The target was a muconolactone isomerase domain-containing protein from Sphingobacteriales bacterium UPWRP_1: MSLYMIDIQLPDDFTPDFIELIPYQRAHIDQLMNNGKVVSYSLAANRSKLWVIIDADNRREVYDILSGFPIFDYIKPIVSELAFHNHAEHGLLQFSLN

The starting binder was an antibody Fv: VH: QVQLVQSGAEVKKPGESLKISCKGSGYTFTDYWVGWVRQKPGKGLEWVGIIFPEEDYTRYSPSFQGLVTFSADKSSSTAYLQWSSLQASDTAIYYCARSGDPKEPFAFDVWGQGTTVTVSS VL: QSVLTQPPSASGTPGQRVTISCSGGSSITEIRGLNWYQQLPATAPKLLIYNGKRRPSGVSDRFSGSKSGTSASLAISGLQSVDEADYFCAARDIYSVDSLFGGGTKLTVL

The two are predicted to dock like this:
């Protein structure tokens, strides 16, 4: 089990055909986050780039996941296996009141 | 000029192996997918599967899973379709086709001329 | 398994408009990347329509694609004898790169 960083160049021009897929993409990637296959995703402010972190056993599974993206036809992903991934956390605050 | 050129016709016997080729030119080979399509005599088109050469990523139709193998050689811009053991039912024309042009997303926009494979005892 | 259903044949006379249908079983809304291919006798297929209604450069505007309810259609206006060919729809599931061809329609120009 490994984490992969996916660097995605989005289309320069958001055609009507591409725009029509965005709601399906959003719903699909949220489902992948809910089941743990997508760890996080980030969109550049100018909407030129999308970065996705995927939890997968190997590169083949990464491409199985990417090929299921509704917008897949319009993107050129670059896949890098991560040695580690750190993000800011609040230490051991798991007992905090709700 | 963007084109796909396939290897020549093959006449084989059942049980023999075969590897046919599809060479791309006039474009950046590793930026595109190569699909394989079968057409039996007098029949329609059947999707065999697809390969993305840059990542050696393959998808096979369920009907062909375990029956054929795709590969690609990036340095020669060539995709391959391979059988380990041909059957008479493999007699068909096999086309390769390019996919993944951003202008025509995931359509097979360029086709090879086809390779006729005849398997008979 | 999903299938794309086409009539096995169609016909028309020169100058007429002919339509060829393609239906995706139970739900057409899960079909995307719907493409149409023309195969002239003894030749490789050629892309006519991609993504339902788009024409590649060099394809005559006599060819158009559309969707109606539970099916998609290829329309050929101003029918010519050179249009006599087999026509295939192809599509894929919105969540996969796996493709599927329809059974094909043989168009005869009377």
């Amino acid at each position: 089990m490994s984490l992969y960083m996916i660097d995605i160049q989005l289309p320069d021009d958001f055609t009507p055909d591409f725009i029509e897929l965005i709601p399906y993409q959003r719903a699909h990637i949220d489902q992948l986050m809910n089941n743990g296959k997508v760890v996080s995703y980030s969109l550049a402010a100018n909407r030129s780039k999308l970065w996705v972190i995927i939890d997968a056993d190997n590169r083949r599974e990464v491409y199985d996941i990417l090929s299921g993206f509704p917008i897949f036809d319009y993107i050129k992903p670059i896949v890098s296996e991560l040695a580690f991934h750190n993000h800011a956390e609040h230490g051991l605050l798991q007992f905090s009141l709700n | 000029q963007v084109q796909l050129v396939q290897s020549g016709a093959e006449v084989k016997k059942p049980g023999e192996s075969l590897k046919i080729s599809c060479k791309g030119s006039g474009y950046t080979f590793t930026d595109y997918w190569v699909g394989w399509v079968r057409q039996k005599p007098g029949k329609g088109l059947e999707w065999v599967g697809i390969i993305f050469p840059e990542e050696d990523y393959t998808r096979y139709s369920p009907s062909f899973q375990g029956l054929v193998t795709f590969s690609a050689d990036k340095s020669s811009s060539t995709a391959y379709l391979q059988w380990s053991s041909l059957q008479a039912s493999d007699t068909a024309i096999y086309y390769c086709a390019r996919s993944g042009d951003p202008k025509e997303p995931f359509a097979f926009d360029v086709w090879g001329q086809g390779t006729t494979v005849t398997v008979s005892s | 398994q999903s299938v794309l259903t086409q009539p096995p044949s169609a016909s028309g006379t020169p100058g007429q408009r002919v339509t060829i249908s393609c239906s995706g079983g139970s739900s057409i809304t899960e079909i995307r990347g719907l493409n149409w291919y023309q195969q002239l006798p003894a030749t490789a297929p050629k892309l006519l329509i991609y993504n339902g209604k788009r024409r590649p450069s060099g394809v005559s505007d006599r060819f158009s694609g559309s969707k109606s309810g539970t099916s998609a259609s290829l329309a050929i206006s101003g029918l010519q004898s050179v249009d006599e060919a087999d026509y295939f729809c192809a599509a894929r599931d919105i969540y996969s790169v796996d493709s599927l061809f329809g059974g094909g329609t043989k168009l005869t120009v009377l």

The site was largely helical. Target Leu21, Tyr24, His28, Pro70 and Phe72 offered surfaces for VL CDR3 to rest on, while target Arg59, Arg60, Tyr63 and Asp64 faced VH CDR2. Target Asp17 and Asp73 formed salt bridges with VL Arg54 and VL Arg92, respectively. Binder residues carry a VH or VL label, and numbering is sequential along each chain.

All structures and binding outcomes were computed, not measured. Each variant was built on and compared with the incumbent, the best design up to that point.

VL R32K raised predicted affinity and was kept. In CDR1, VL Arg32 had lain against target Leu21 and Pro70 and hydrogen-bonded to the proline's backbone. Lysine preserved the bond and the positive charge but gave up the packing, while VL Glu30 gained contact with target Tyr24. The slimmer side chain may have let the loop settle more comfortably.

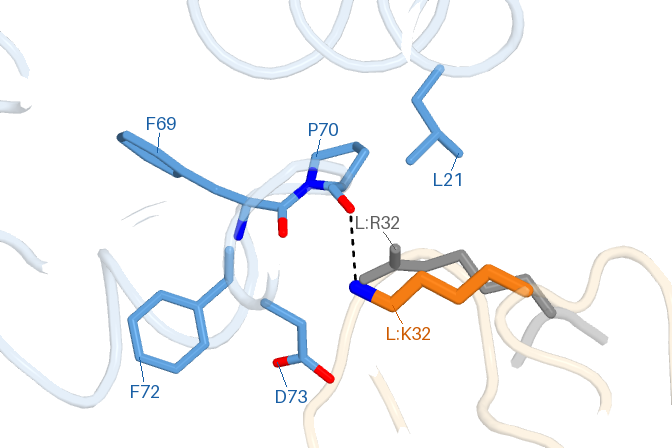
VL R32K, with the old side chain gray, the new one orange, and target Leu21, Pro70 and Asp73 among the blue residues. Each close-up shows one of several predicted models, with close polar atoms joined by dashes; a bond that most other predictions lack is treated as absent in the text.

VH F106G with VL E30D was strongly disfavored by the calculation and was dropped. VH Phe106 had covered target Asp73 and Tyr74, and VL Glu30 had both touched and hydrogen-bonded to target Tyr24. Removing a ring and shortening an acid could have weakened either patch, but the variant had no reliable pose, and the pair did not separate the causes.

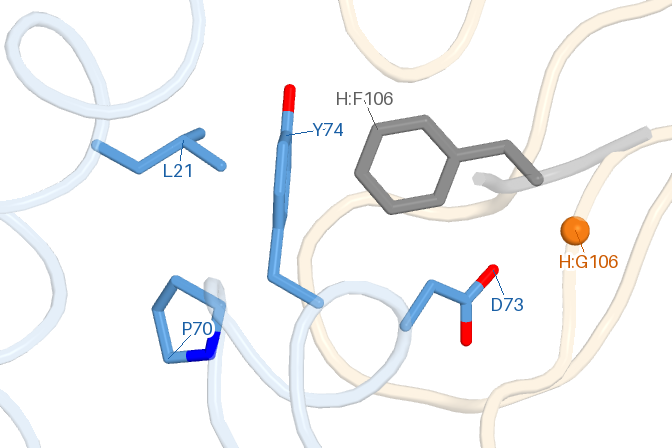
VH F106G beside target Asp73 and Tyr74, overlaid on the earlier pose.

VH P102Q left predicted affinity about level, so the incumbent stayed. VH Pro102, in CDR3, had only grazed target Tyr74, and glutamine found no lasting partner. The hydrogen bond from VL Asn51 to target Asp17 also disappeared, with little apparent net cost.

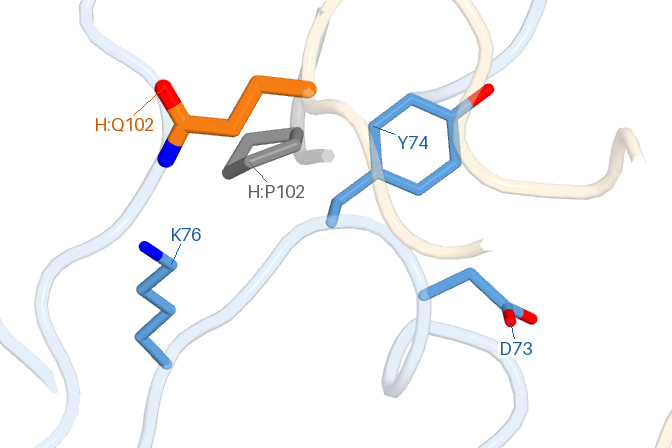
VH P102Q near target Asp73, Tyr74 and Lys76.

VL K32Q with VL R92I made a far poorer predicted binder, which was set aside. VL Lys32 had bonded to the backbone of target Pro70, and VL Arg92 had paired with target Asp73. The variant could not be placed with confidence. Both edits removed positive charge near that aspartate, a plausible cause, though neither was tested alone.

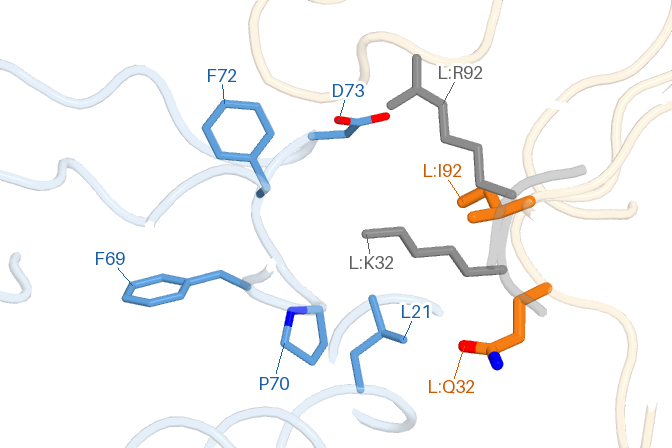
VL K32Q and VL R92I on the earlier pose, with target Pro70, Phe72 and Asp73.

VL I94L was favored by the calculation and entered the incumbent. Isoleucine at this CDR3 position had contacted target Leu21 and Tyr24, whereas leucine lay against target Tyr24 and Pro70. The two side chains share size and hydrophobicity but branch at different carbons, so the gain probably reflected a better fit of shape.

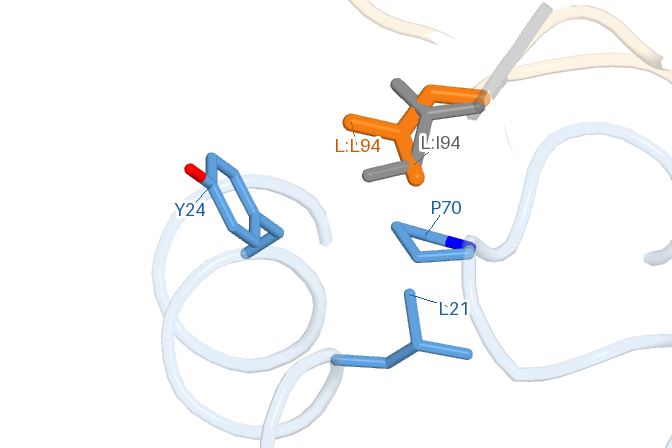
VL I94L among target Leu21, Tyr24 and Pro70.

VH F106G with VL T29V had a positive predicted effect, and both edits were carried forward. VH Phe106 had pressed against target Asp73, which glycine only brushed, and VL position 29 had no steady contact before or after. The gains appeared elsewhere: VH Asp31 made a backbone hydrogen bond to target Lys76, VH Pro102 leaned on that lysine, and VH Phe52 met target Tyr63.

Losing the ring may have let the VH loops settle closer, although neither edit could be credited alone. Because glycine was tolerated here, suspicion for the earlier loss shifted toward VL E30D, with the caveat that the background had also changed.

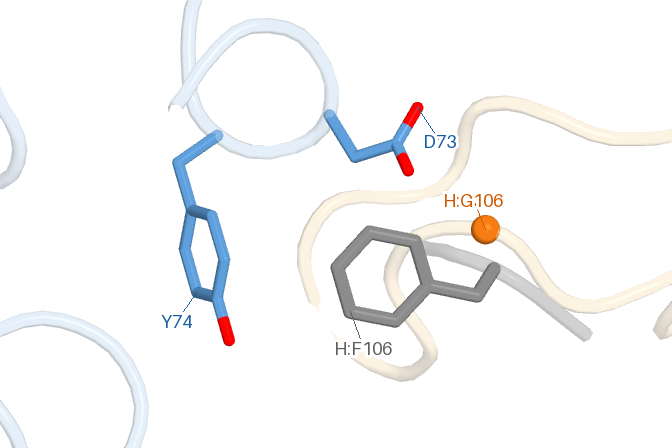
VH F106G next to target Asp73 and Tyr74.

VL K53N was roughly neutral in the calculation and was not adopted. Neither lysine nor asparagine at this CDR2 position held a contact with the target, which suggested that this particular charge contributed little.

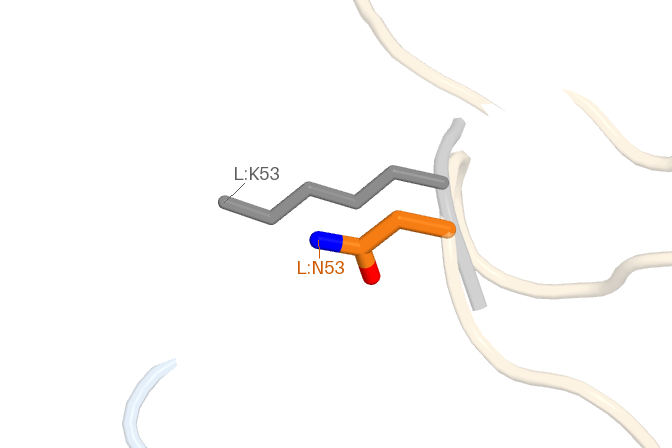
VL K53N, with no target residue close enough to draw.

With VH Y57D, predicted affinity fell sharply, and the incumbent stood. VH Tyr57 had stretched across target Arg60, Tyr63 and Asp64 and hydrogen-bonded to target Asp64 and Ser67. No dependable pose emerged for the variant. Aspartate removed the broad ring and would have put a negative charge near target Asp64, so lost packing and repulsion were both likely contributors.

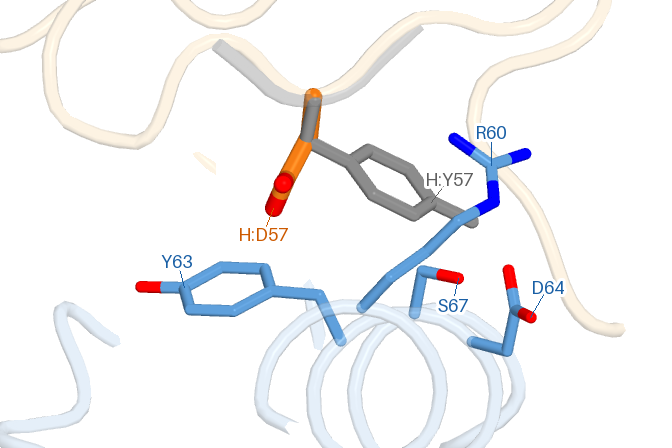
VH Y57D on the earlier pose, with target Arg60, Tyr63, Asp64 and Ser67.

VL Y95E was expected to hurt binding greatly and was rejected. In CDR3, VL Tyr95 had rested on target His28 and Pro70, but glutamate held on to nothing. The damage spread: VH Tyr57 lost its packing with target Asp64 and its bond to target Ser67, and VH Pro102 left target Lys76. Histidine and proline rings make good partners for an aromatic face, which a flexible acid presumably could not replace.

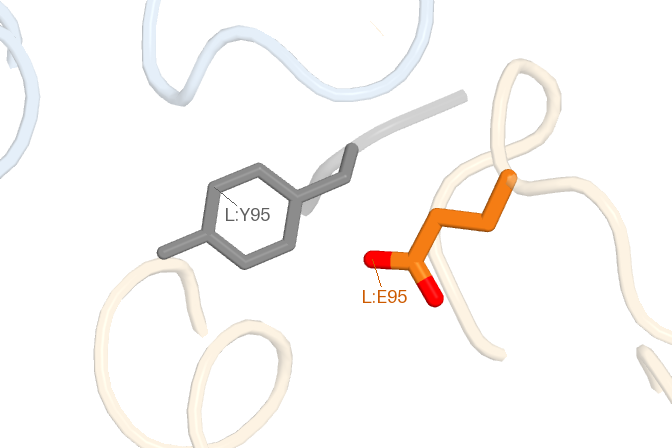
VL Y95E, with the old binder laid onto the new pose and no target residue near enough to draw.

VL I31A with VL R54N had a large negative predicted effect and was discarded. VL Ile31 had touched target Tyr24, and VL Arg54 had formed the salt bridge to target Asp17. Neither shorter replacement kept a contact. The pose shifted, and VH Asp31 and VH Pro102 lost hold of target Lys76. Either the missing packing or the missing charge pair could have been responsible.

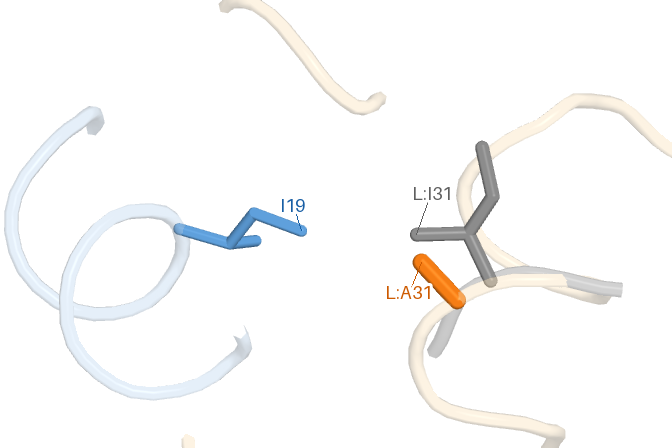
VL I31A with target Ile19, the old binder laid onto the new pose.

The calculation heavily disfavored VL R92H with VL Y95T, and neither was kept. VL Arg92 had lain against target Asp73 in a salt bridge, while VL Tyr95 had covered target His28 and Pro70. Histidine is shorter than arginine and mostly neutral, and threonine has no ring, so both interactions may have suffered. The new pose was too uncertain to tell.

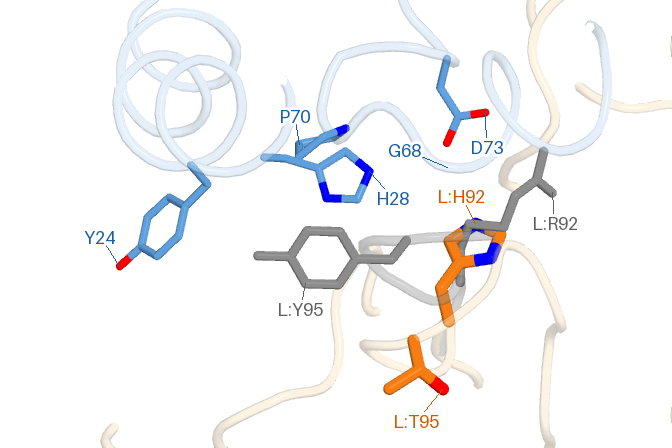
VL R92H and VL Y95T on the earlier pose, with target His28, Pro70 and Asp73.

VH R59H with VL Y95G gave a poorer predicted binder, leaving the incumbent in place. VH Arg59, in CDR2, had no steady contact in the incumbent, and histidine only skimmed target Arg60 and Asp64. VL Gly95 traded the tyrosine's packing for faint contact with target Asp64, Ser67 and Gly68. VL Arg92 gained a bond to the backbone of target Ser67, but VH Tyr57 lost its bond to that serine and VL Leu94 left target Pro70. The rearrangement apparently did not repay the losses.

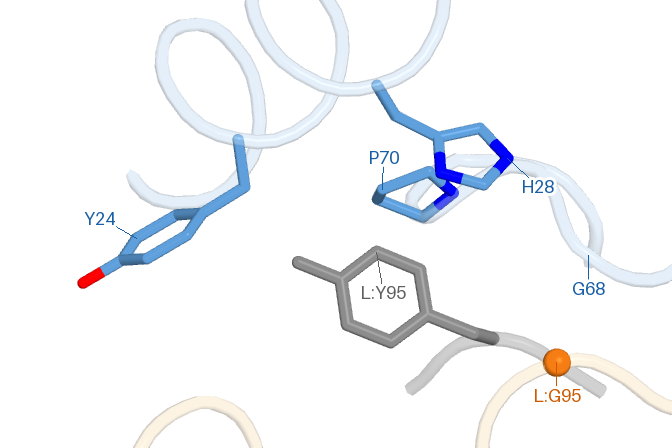
VL Y95G near target Tyr24, His28, Gly68 and Pro70.

Combining VH R59E with VL Y95V lowered predicted affinity steeply, and the pair was dropped. No trustworthy pose was found. Valine is hydrophobic but probably too short to span target His28 and Pro70 as tyrosine had. The charge reversal at VH position 59 broke no steady contact, though it may have repelled target Asp64.

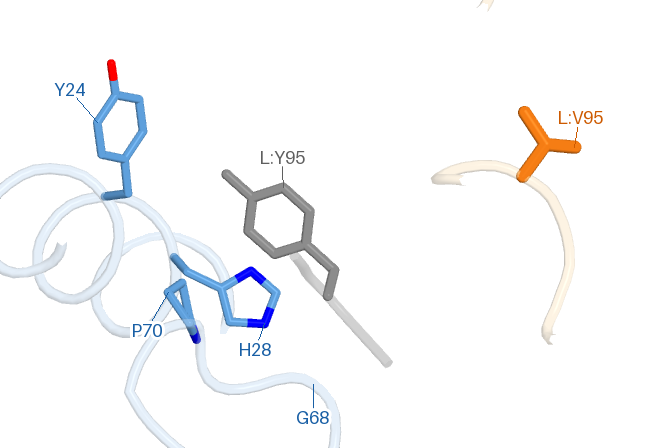
VL Y95V on the earlier pose, with target Tyr24, His28 and Pro70.

VH R59Y alone produced a much poorer predicted binder and was not retained. The incumbent's contacts did not explain this, since the arginine had no steady partner and the variant had no reliable pose. In the starting design, however, VH Arg59 had paired with target Asp64, so a looser electrostatic role was possible. The result also warned against blaming the preceding paired losses wholly on VL position 95.

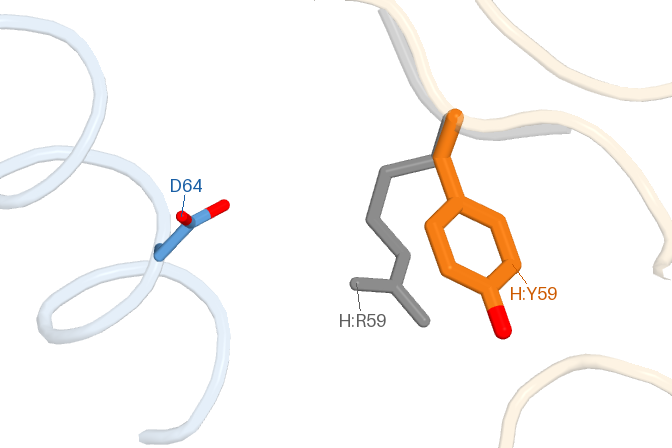
VH R59Y on the earlier pose, beside target Asp64.

VH G100S with VH P105T was expected to hurt badly, and the incumbent remained. In CDR3, VH Gly100 had made a backbone hydrogen bond to target Lys76, and VH Pro105 had sat against target Asp73 and Tyr74. Serine lost the bond, threonine scarcely reached target Asp73, and VH Asp31 and VH Pro102 also let go of target Lys76. Glycine permits unusual backbone angles and proline restricts them, so either edit may have reshaped the loop.

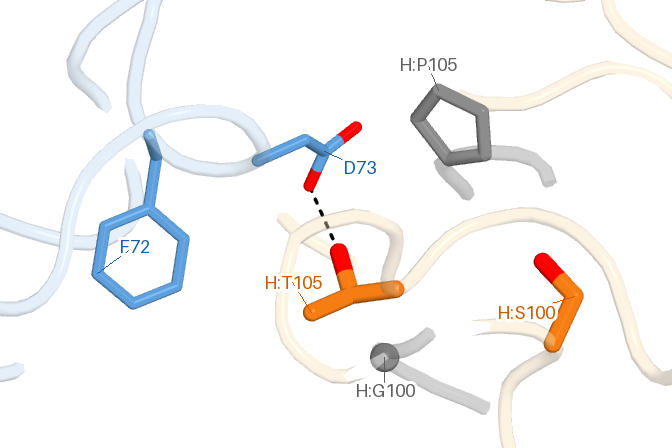
VH G100S and VH P105T with target Phe72 and Asp73, the old binder laid onto the new pose.

For VH R59M with VL Y95F, the predicted effect was strongly negative, and both edits were left behind. Methionine barely reached target Tyr63, while phenylalanine lay on target Ser67 instead of target His28 and Pro70. The pose moved, costing VH Phe52 its contact with target Tyr63 and VH Tyr57 its bond to target Ser67. The missing hydroxyl may have mattered, but losing VH Arg59 could equally have explained the result.

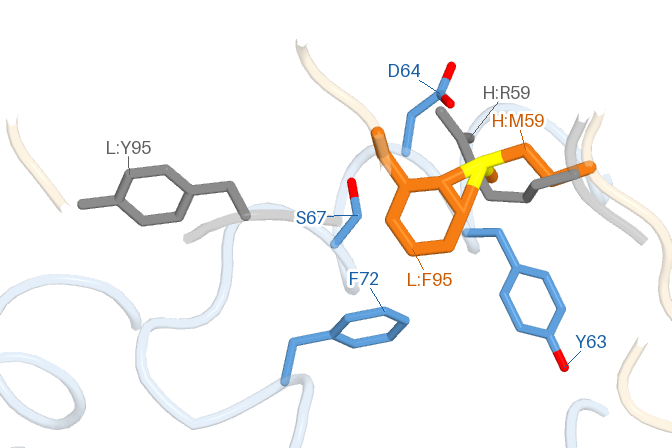
VH R59M and VL Y95F with target Tyr63, Asp64, Ser67 and Phe72, the old binder laid onto the new pose.

VL R54H with VL R92Y caused a large fall in predicted affinity and was rejected. These arginines had formed the salt bridges to target Asp17 and Asp73, and the variant could not be confidently positioned. Neither replacement offered a dependable positive charge, a likely reason that also fitted the earlier losses involving these positions.

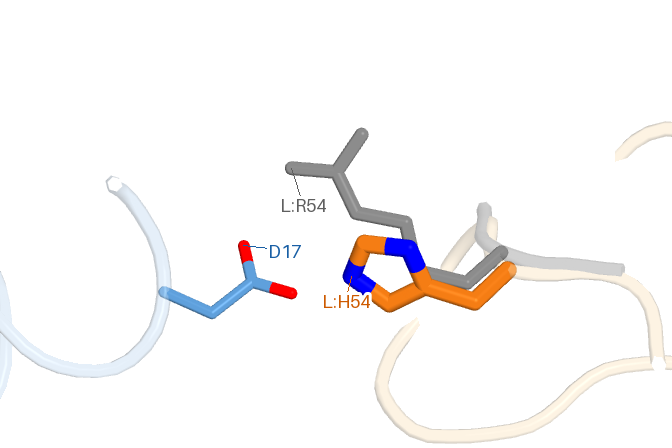
VL R54H on the earlier pose, next to target Asp17.

The best design overall carried VH F106G with VL T29V, R32K and I94L, and was a far better predicted binder than the start: VH: QVQLVQSGAEVKKPGESLKISCKGSGYTFTDYWVGWVRQKPGKGLEWVGIIFPEEDYTRYSPSFQGLVTFSADKSSSTAYLQWSSLQASDTAIYYCARSGDPKEPGAFDVWGQGTTVTVSS VL: QSVLTQPPSASGTPGQRVTISCSGGSSIVEIKGLNWYQQLPATAPKLLIYNGKRRPSGVSDRFSGSKSGTSASLAISGLQSVDEADYFCAARDLYSVDSLFGGGTKLTVL

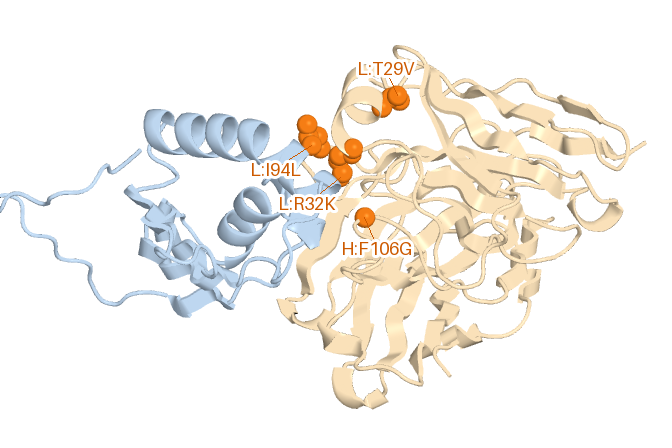
The whole final complex, with the target pale blue, the binder pale orange and the side chains changed from the start as orange spheres.

The predictions favored a binder that met the target's acids with positive side chains: VL Arg54 at target Asp17, and VL Arg92 at target Asp73, where VL Lys32 also formed a salt bridge in the final model. They favored tyrosine at VH 57 against the target helix bearing Tyr63 and Asp64, and tyrosine at VL 95 against target His28 and Pro70, with leucine alongside at VL 94. In VH CDR3, they supported keeping Gly100 and Pro105 facing target Lys76, Asp73 and Tyr74, while VH 106 needed no ring in the final background.

The changes to avoid, by the same predictions, were acids in place of either tyrosine and replacement of VH Arg59, despite its lack of a steady contact. Removing the VL interface charges or trimming VL Ile31 at target Tyr24 was also disfavored, although that evidence came only from paired edits.